Redesigning a minibinder against L-threonylcarbamoyladenylate synthase

The starting design is a 66-residue minibinder that lays two helices against L-threonylcarbamoyladenylate synthase from Gammaproteobacteria.

Target sequence: MAGKLLHDPVAALRRLRAGGVVALPTEAVFGLHCLPGDADAVARLRTLKRRPSRQGLILVADSLASVAPWLQTGALPRARIEARRLRPVTWLLPAGPACPEWVHGSLPEVAVRITHMPLLRAFCTASGGALVSTSANRRGWPPARTARQVQEQFGDRLDGILDAPVGGAARVSELRRLDGTVLR

Starting design: DDDDDDIAILYKAFERDFKAYIGDIEKLLKKKSDDSDDSDDVEILREYLAKWKKYFPRVIAAAKRR

This is the structural model for those sequences.
């Protein structure tokens, strides 16, 4: 069932739960997604992106609470991290000992985005609170903004592509540290 | 069964959050329409808001037929 264009969000959810790498629309572009606790799925996602094991991936989540067990203990500025913005923000947060190594790539920080896009947020909730997320493009290619563009880049190599609109943000998320540094 | 639970979790949250999200975005669009600094960003968001207003009822109707 790889690479199939899906019109039913439940079909996409089932593919994720079965350990699949599934393309879903995000705020600005399509992303490749899989369950963060599934090491094999994350490894397949990295292979599809040609992303080395020592590069971190993004966790997209429905709330900070859902990823908090994987973060360093201590007070995090929840309101700031969860704030709704016209341009989404991905936060580099200190990884805790329970964060899967295949997610943070042995780096001291993990990238976390709390999504307010209703469909993507619903997928996070239905998947235990968070998904691994990375832009749905081949290395060196522009990001995909439609399901058809994802299909053109990845063909049959994905376990599903949900044909739904992106959220309408003009630009992909900023990457920030809590000290205010904008990294990208 | 498990399918019914999946449908309930996915679409209940989606339906609730979608209505709030659209309301918040429409308020933002009214406020931003007078300022050219983000004009291209605003027009892109309007385009996708229109797409979502078509997509959402279709998805919810399909979910309720299951």
């Amino acid at each position: 069932m790889a690479g199939k264009l899906l019109h039913d969000p439940v079909a996409a959810l089932r593919r994720l739960r079965a350990g699949g790498v599934v393309a879903l629309p995000t705020e600005a572009v399509f992303g490749l997604h899989c369950l963060p606790g599934d090491a094999d799925a994350v490894a397949r996602l990295r292979t599809l992106k040609r992303r080395p094991s020592r590069q971190g991936l993004i966790l997209v989540a429905d709330s900070l609470a859902s990823v908090a067990p994987w973060l360093q203990t201590g007070a995090l500025p929840r309101a700031r991290i969860e704030a709704r913005r016209l341009r989404p923000v991905t936060w580099l947060l200190p990884a805790g000992p329970a964060c899967p190594e295949w997610v943070h790539g042995s780096l001291p920080e993990v990238a976390v985005r709390i999504t307010h896009m209703p469909l993507l947020r619903a997928f996070c909730t239905a998947s235990g609170g968070a998904l691994v997320s990375t832009s749905a493009n081949r290395r060196g290619w522009p990001p995909a903004r439609t399901a058809r563009q994802v299909q053109e880049q990845f063909g049959d190599r994905l376990d599903g592509i949900l044909d739904a609109p992106v959220g309408g943000a003009a630009r992909v998320s900023e990457l920030r540290r809590l000290d205010g540094t904008v990294l990208r | 069964d498990d399918d019914d639970d999946d449908i309930a979790i996915l679409y209940k949250a989606f339906e609730r959050d979608f209505k709030a999200y659209i309301g918040d975005i429409e308020k933002l669009l009214k406020k931003k329409s007078d300022d050219s600094d983000d004009s291209d960003d605003v027009e892109i968001l309007r385009e996708y808001l229109a797409k979502w207003k078509k997509y959402f009822p279709r998805v919810i109707a399909a979910a309720k037929r299951r």

The binder's first helix covers a nonpolar patch around the target's Pro9, Leu119 and Phe123, while its aspartates pair with nearby target arginines. The second follows the target loop from Ala164 to Arg171. All structures and binding changes here are computed, not measured in the lab.

What happens with isoleucine in place of the binder's Leu10? The replacement is predicted to impair binding. The side chain keeps the target's Ala122 and Phe123 but trades Pro9 and Val10 for Leu13 and Ala126, suggesting that isoleucine, branched near the backbone, spans this patch less well.

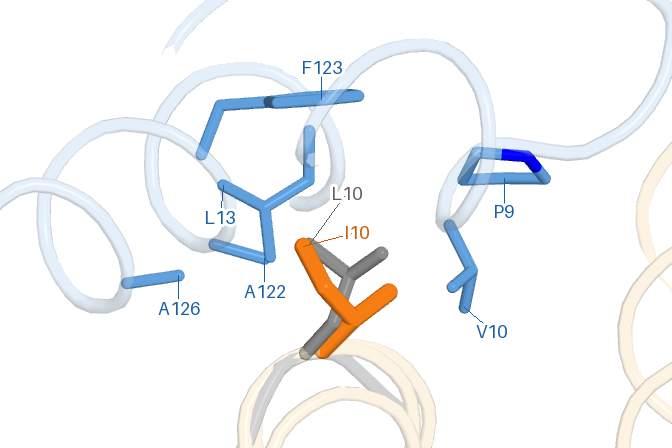
Isoleucine (orange) in place of Leu10 (gray), with target residues including Pro9, Leu13 and Phe123 in blue. The close-ups each come from a single predicted structure, whose polar contacts are dashed; only those that persist from model to model count as bonds in the text.

How about lysine in place of Tyr21 and leucine in place of Tyr48? Together they are predicted to impair binding severely. Tyr21 lay against the target's Arg84, His116 and Pro118, and Tyr48 against its Val166 and Gly168. Losing either ring may matter, but this design cannot be placed reliably, so its contacts are unknown.

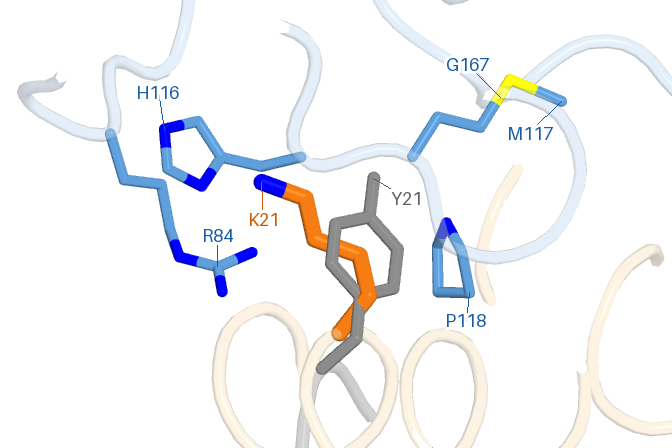
Lysine in place of Tyr21, overlaid on the earlier pose near the target's Arg84, His116 and Pro118.

What does asparagine in place of Ile44 do? It is expected to impair binding. Both side chains touch the target's Ala170, so the contacts explain little, though a polar amide may suit that methyl group less well.

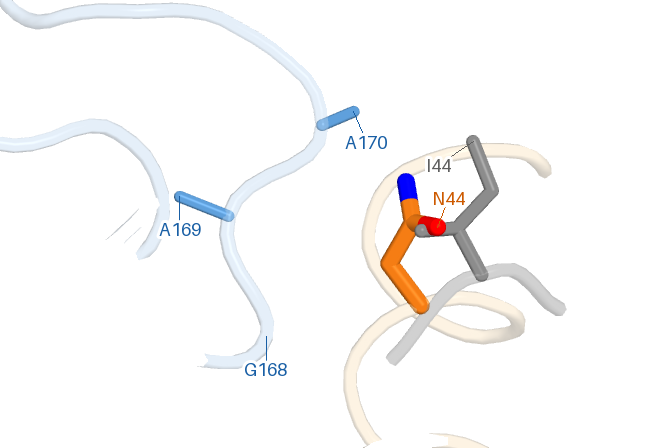
Asparagine in place of Ile44, beside the target's Gly168, Ala169 and Ala170.

And phenylalanine in place of Leu10? This is predicted to improve binding, and the design becomes the running best. The ring keeps the target's Pro9, Ala122 and Phe123, gives up Val10, and adds Leu119 and Ala126. It probably fills the nonpolar patch better while, unlike isoleucine, still reaching Pro9.

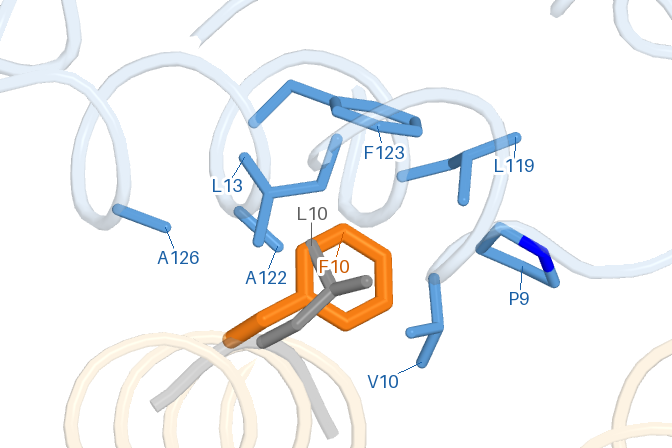
Phenylalanine in place of Leu10, among the target's Pro9, Leu119, Ala122 and Phe123.

What comes of glutamate in place of Asp3 with serine in place of Ile25? Predicted binding improves, and both are carried forward. Asp3 formed salt bridges with the target's Arg14 and Arg17; the longer glutamate keeps only the first but rests against both residues. Ser25 hydrogen-bonds to the target's Arg84, where isoleucine had no lasting contact. Either replacement could be responsible.

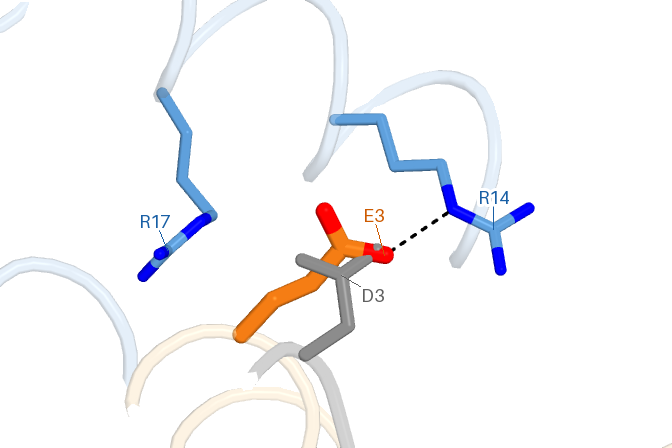
Glutamate in place of Asp3, with the target's Arg14 and Arg17.

How does a design fare with valine in place of Ile9, methionine in place of Phe10 and alanine in place of Ile44? It is predicted to impair binding greatly. Val9 loses the target's Thr125 and Ala126, Met10 leaves its Pro9, Leu119 and Phe123, and Ala44 exchanges its Gly168 for Ala169. Thinner nonpolar packing is a likely cause, though no replacement can be singled out.

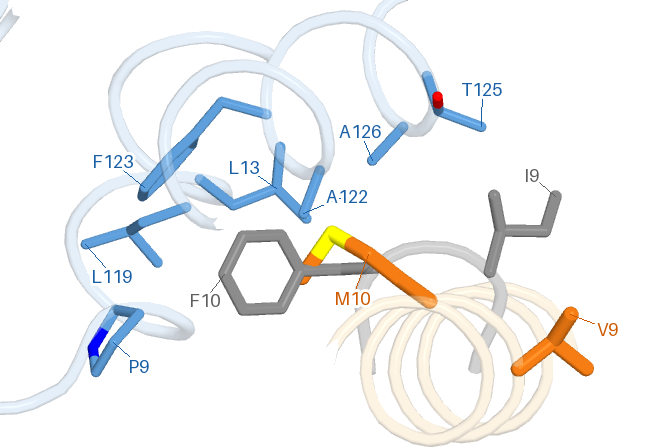
Methionine in place of Phe10 and valine in place of Ile9, near the target's Pro9, Phe123 and Ala126.

What about isoleucine in place of Asp17 and leucine in place of Ile44? Modelled binding is sharply impaired. Ile17 touches the target's Arg121 but cannot form aspartate's salt bridge with it, and Leu44 keeps the target's Ala170 while losing Gly168. The missing charge and the altered shape may both contribute.

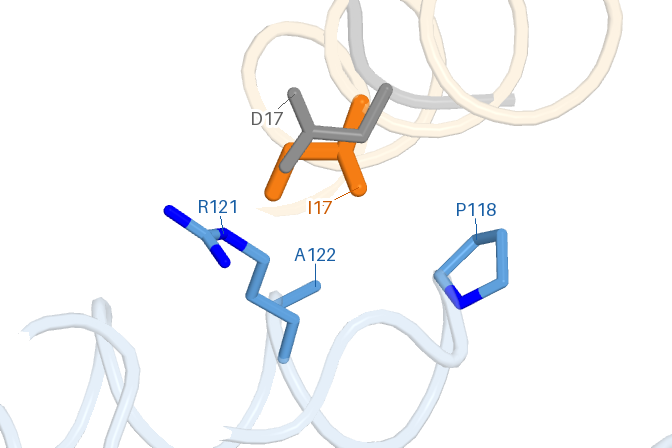
Isoleucine in place of Asp17, beside the target's Pro118, Arg121 and Ala122.

What follows from threonine in place of Ala13, tryptophan in place of Tyr21 and phenylalanine in place of Tyr55? The trio is predicted to improve binding and joins the running best. Thr13 keeps the target's Ala122 but loses Thr125. Trp21 lies on the target's Pro118 and Gly167, giving up Arg84, His116, Met117 and a backbone hydrogen bond to Gly167. Phe55, like tyrosine, covers the target's Ala164 and Pro165. These contacts do not explain the gain.

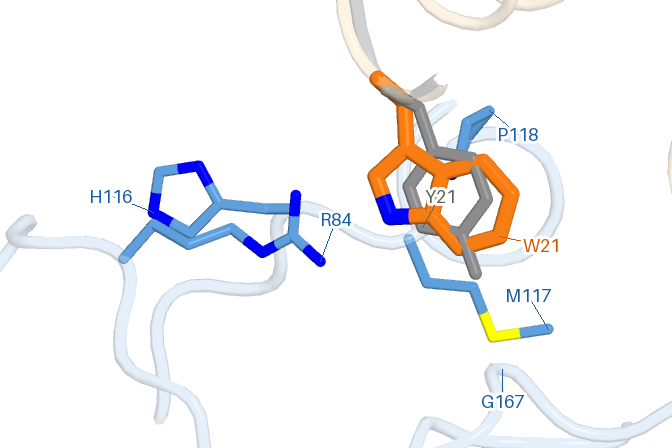
Tryptophan in place of Tyr21, near the target's Arg84, Pro118 and Gly167.

What if asparagine stands in place of Asp17, alanine in place of Ser25 and threonine in place of Tyr48? The prediction is heavily impaired binding. Asn17 trades the salt bridge with the target's Arg121 for a hydrogen bond to its Pro118 backbone. Ala25 cannot bond to the target's Arg84, and Thr48 no longer reaches its Pro165 or Val166. Any of these losses could matter.

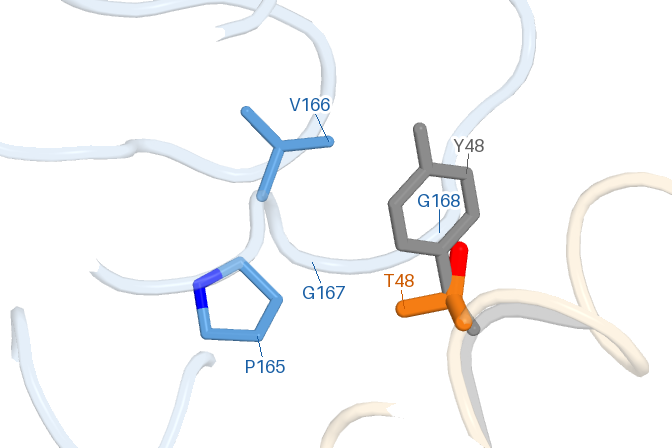
Threonine in place of Tyr48, along the target loop from Pro165 to Gly168.

How do phenylalanine in place of Asp6 and leucine in place of Trp21 fare? They are predicted to impair binding by a wide margin. Phe6 leans on the target's Leu13 and Arg17 but forfeits the salt bridge to the latter, while Leu21 keeps the target's Pro118 without reaching Gly167. The added packing apparently cannot offset these losses.

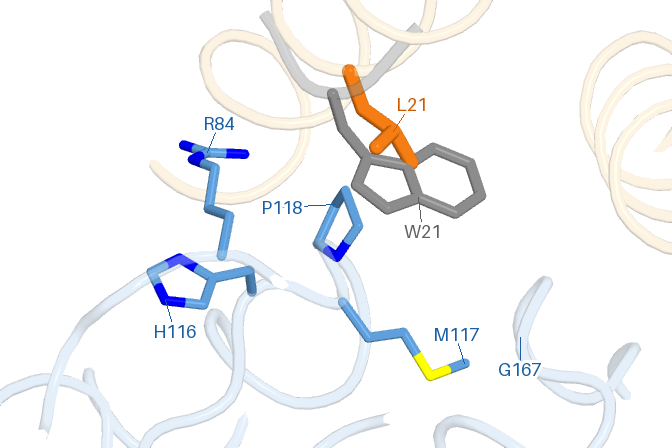
Leucine in place of Trp21, near the target's His116, Pro118 and Gly167.

What does lysine in place of Arg58 do? Predicted binding stays about the same, and the running best keeps arginine. Neither side chain makes persistent contact with the target, and both are positive, which probably accounts for the result.

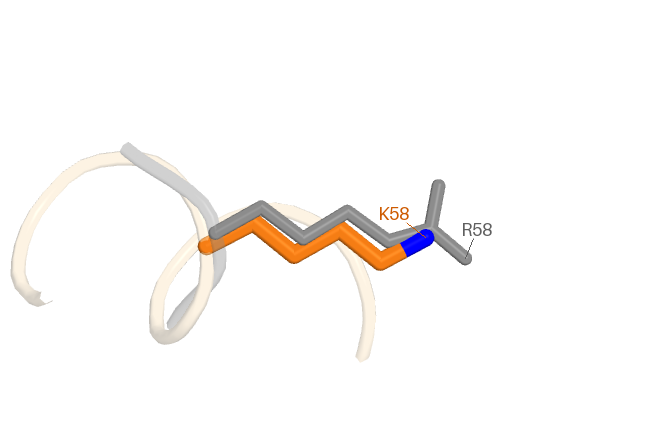
Lysine in place of Arg58, with no target residue near enough to draw.

And glutamine in place of Asp6 with tryptophan in place of Asp41? Binding is expected to be essentially unchanged, so neither is kept. Their salt bridges to the target's Arg17 and Arg171 disappear. Instead, Gln6 hydrogen-bonds to the target's Arg17 and Ala126 backbone, and Trp41 spreads over its loops around Arg87 and Ala170. The binder's Asp38 and Asp40 also pair with the target's Arg87 and Arg171, so gains and losses may cancel.

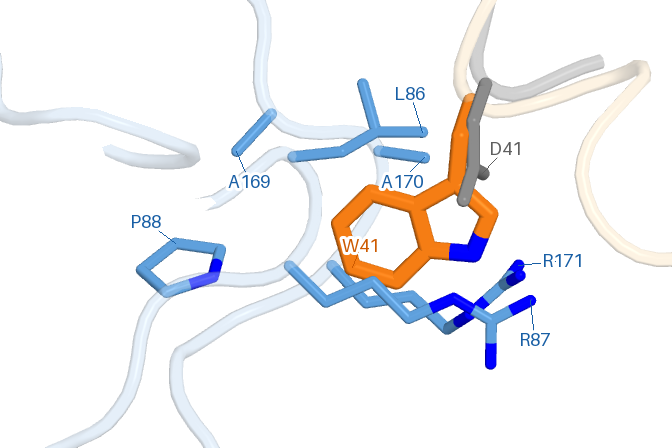
Tryptophan in place of Asp41, with the target's Leu86 to Pro88 and Ala169 to Arg171.

What results from histidine in place of Ser25, isoleucine in place of Leu45 and asparagine in place of Phe55? This combination is predicted to impair binding. His25 loses the hydrogen bond to the target's Arg84, Ile45 only grazes its Leu86 and Gly168, and Asn55 lets go of its Ala164. New hydrogen bonds to the target backbone elsewhere seem not to compensate.

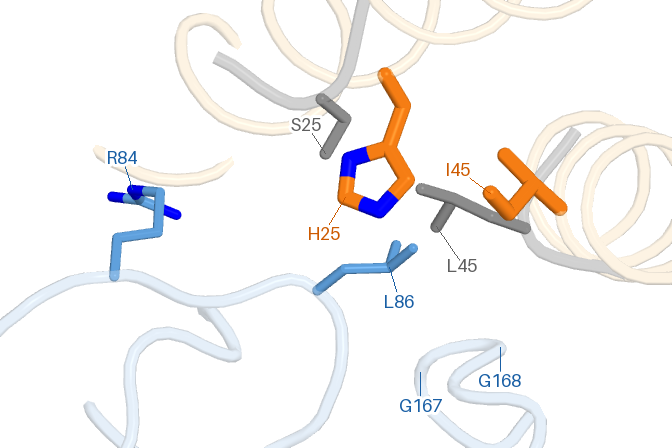
Isoleucine in place of Leu45 and histidine in place of Ser25, near the target's Arg84, Leu86 and Gly168.

How about arginine in place of Leu45 and valine in place of Arg66? Computed binding is impaired. Arg45 stays on the target's Gly168 and adds a hydrogen bond to its Leu86 backbone, but Val66 abandons the salt bridge with its Asp8. The binder's Ser25 also loses the target's Arg84, so the cost could arise at either site.

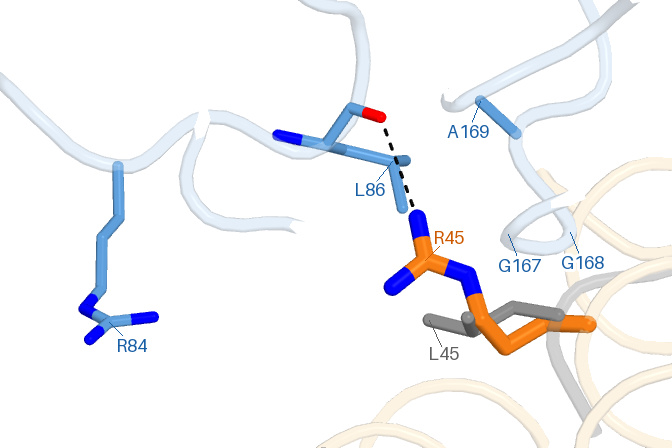
Arginine in place of Leu45, near the target's Arg84, Leu86 and Gly168.

What happens with tryptophan in place of Lys32? It makes little difference to predicted binding and is not kept. Lysine only brushes the target's Leu86 and tryptophan finds no stable partner, suggesting a position at the edge of the interface.

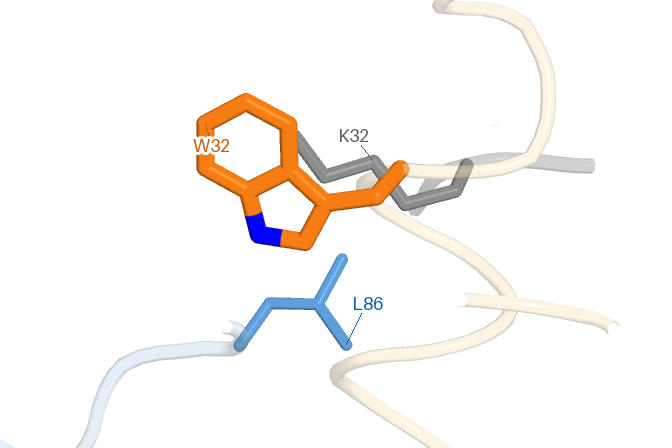
Tryptophan in place of Lys32, with the target's Leu86.

Which design is best overall? It is the one carrying Glu3, Phe10, Thr13, Trp21, Ser25 and Phe55, which is predicted to bind far better than the start, with a confidently modelled interface.

Final design: DDEDDDIAIFYKTFERDFKAWIGDSEKLLKKKSDDSDDSDDVEILREYLAKWKKFFPRVIAAAKRR

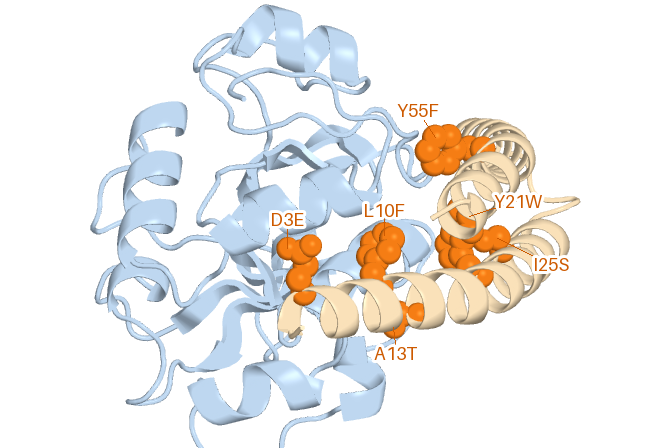
The final complex, with the target pale blue, the binder pale orange and the replaced side chains as orange spheres.

What does this target want from a binder? The predictions favor a nonpolar, largely aromatic center. Phenylalanine at binder position 10, against the target's Pro9, Leu119 and Phe123, is the only gain traced to a single replacement. The binder's Phe14 and Trp21 cover the target's Pro118, while its Tyr48, Trp52 and Phe55 line the target loop around Pro165, with isoleucine favored at binder position 44.

Around that center, the predictions favor complementary polar groups: acids at binder positions 3, 6 and 17 for the target's Arg14, Arg17 and Arg121, serine at 25 for its Arg84, and arginine at 66 for its Asp8. Much of this rests on combined replacements, and glutamine at 6 with tryptophan at 41 is tolerated. The predictions argue against isoleucine at 10 and asparagine at 44 and, less certainly, against removing the charge at 17 or the rings at 21, 48 and 55.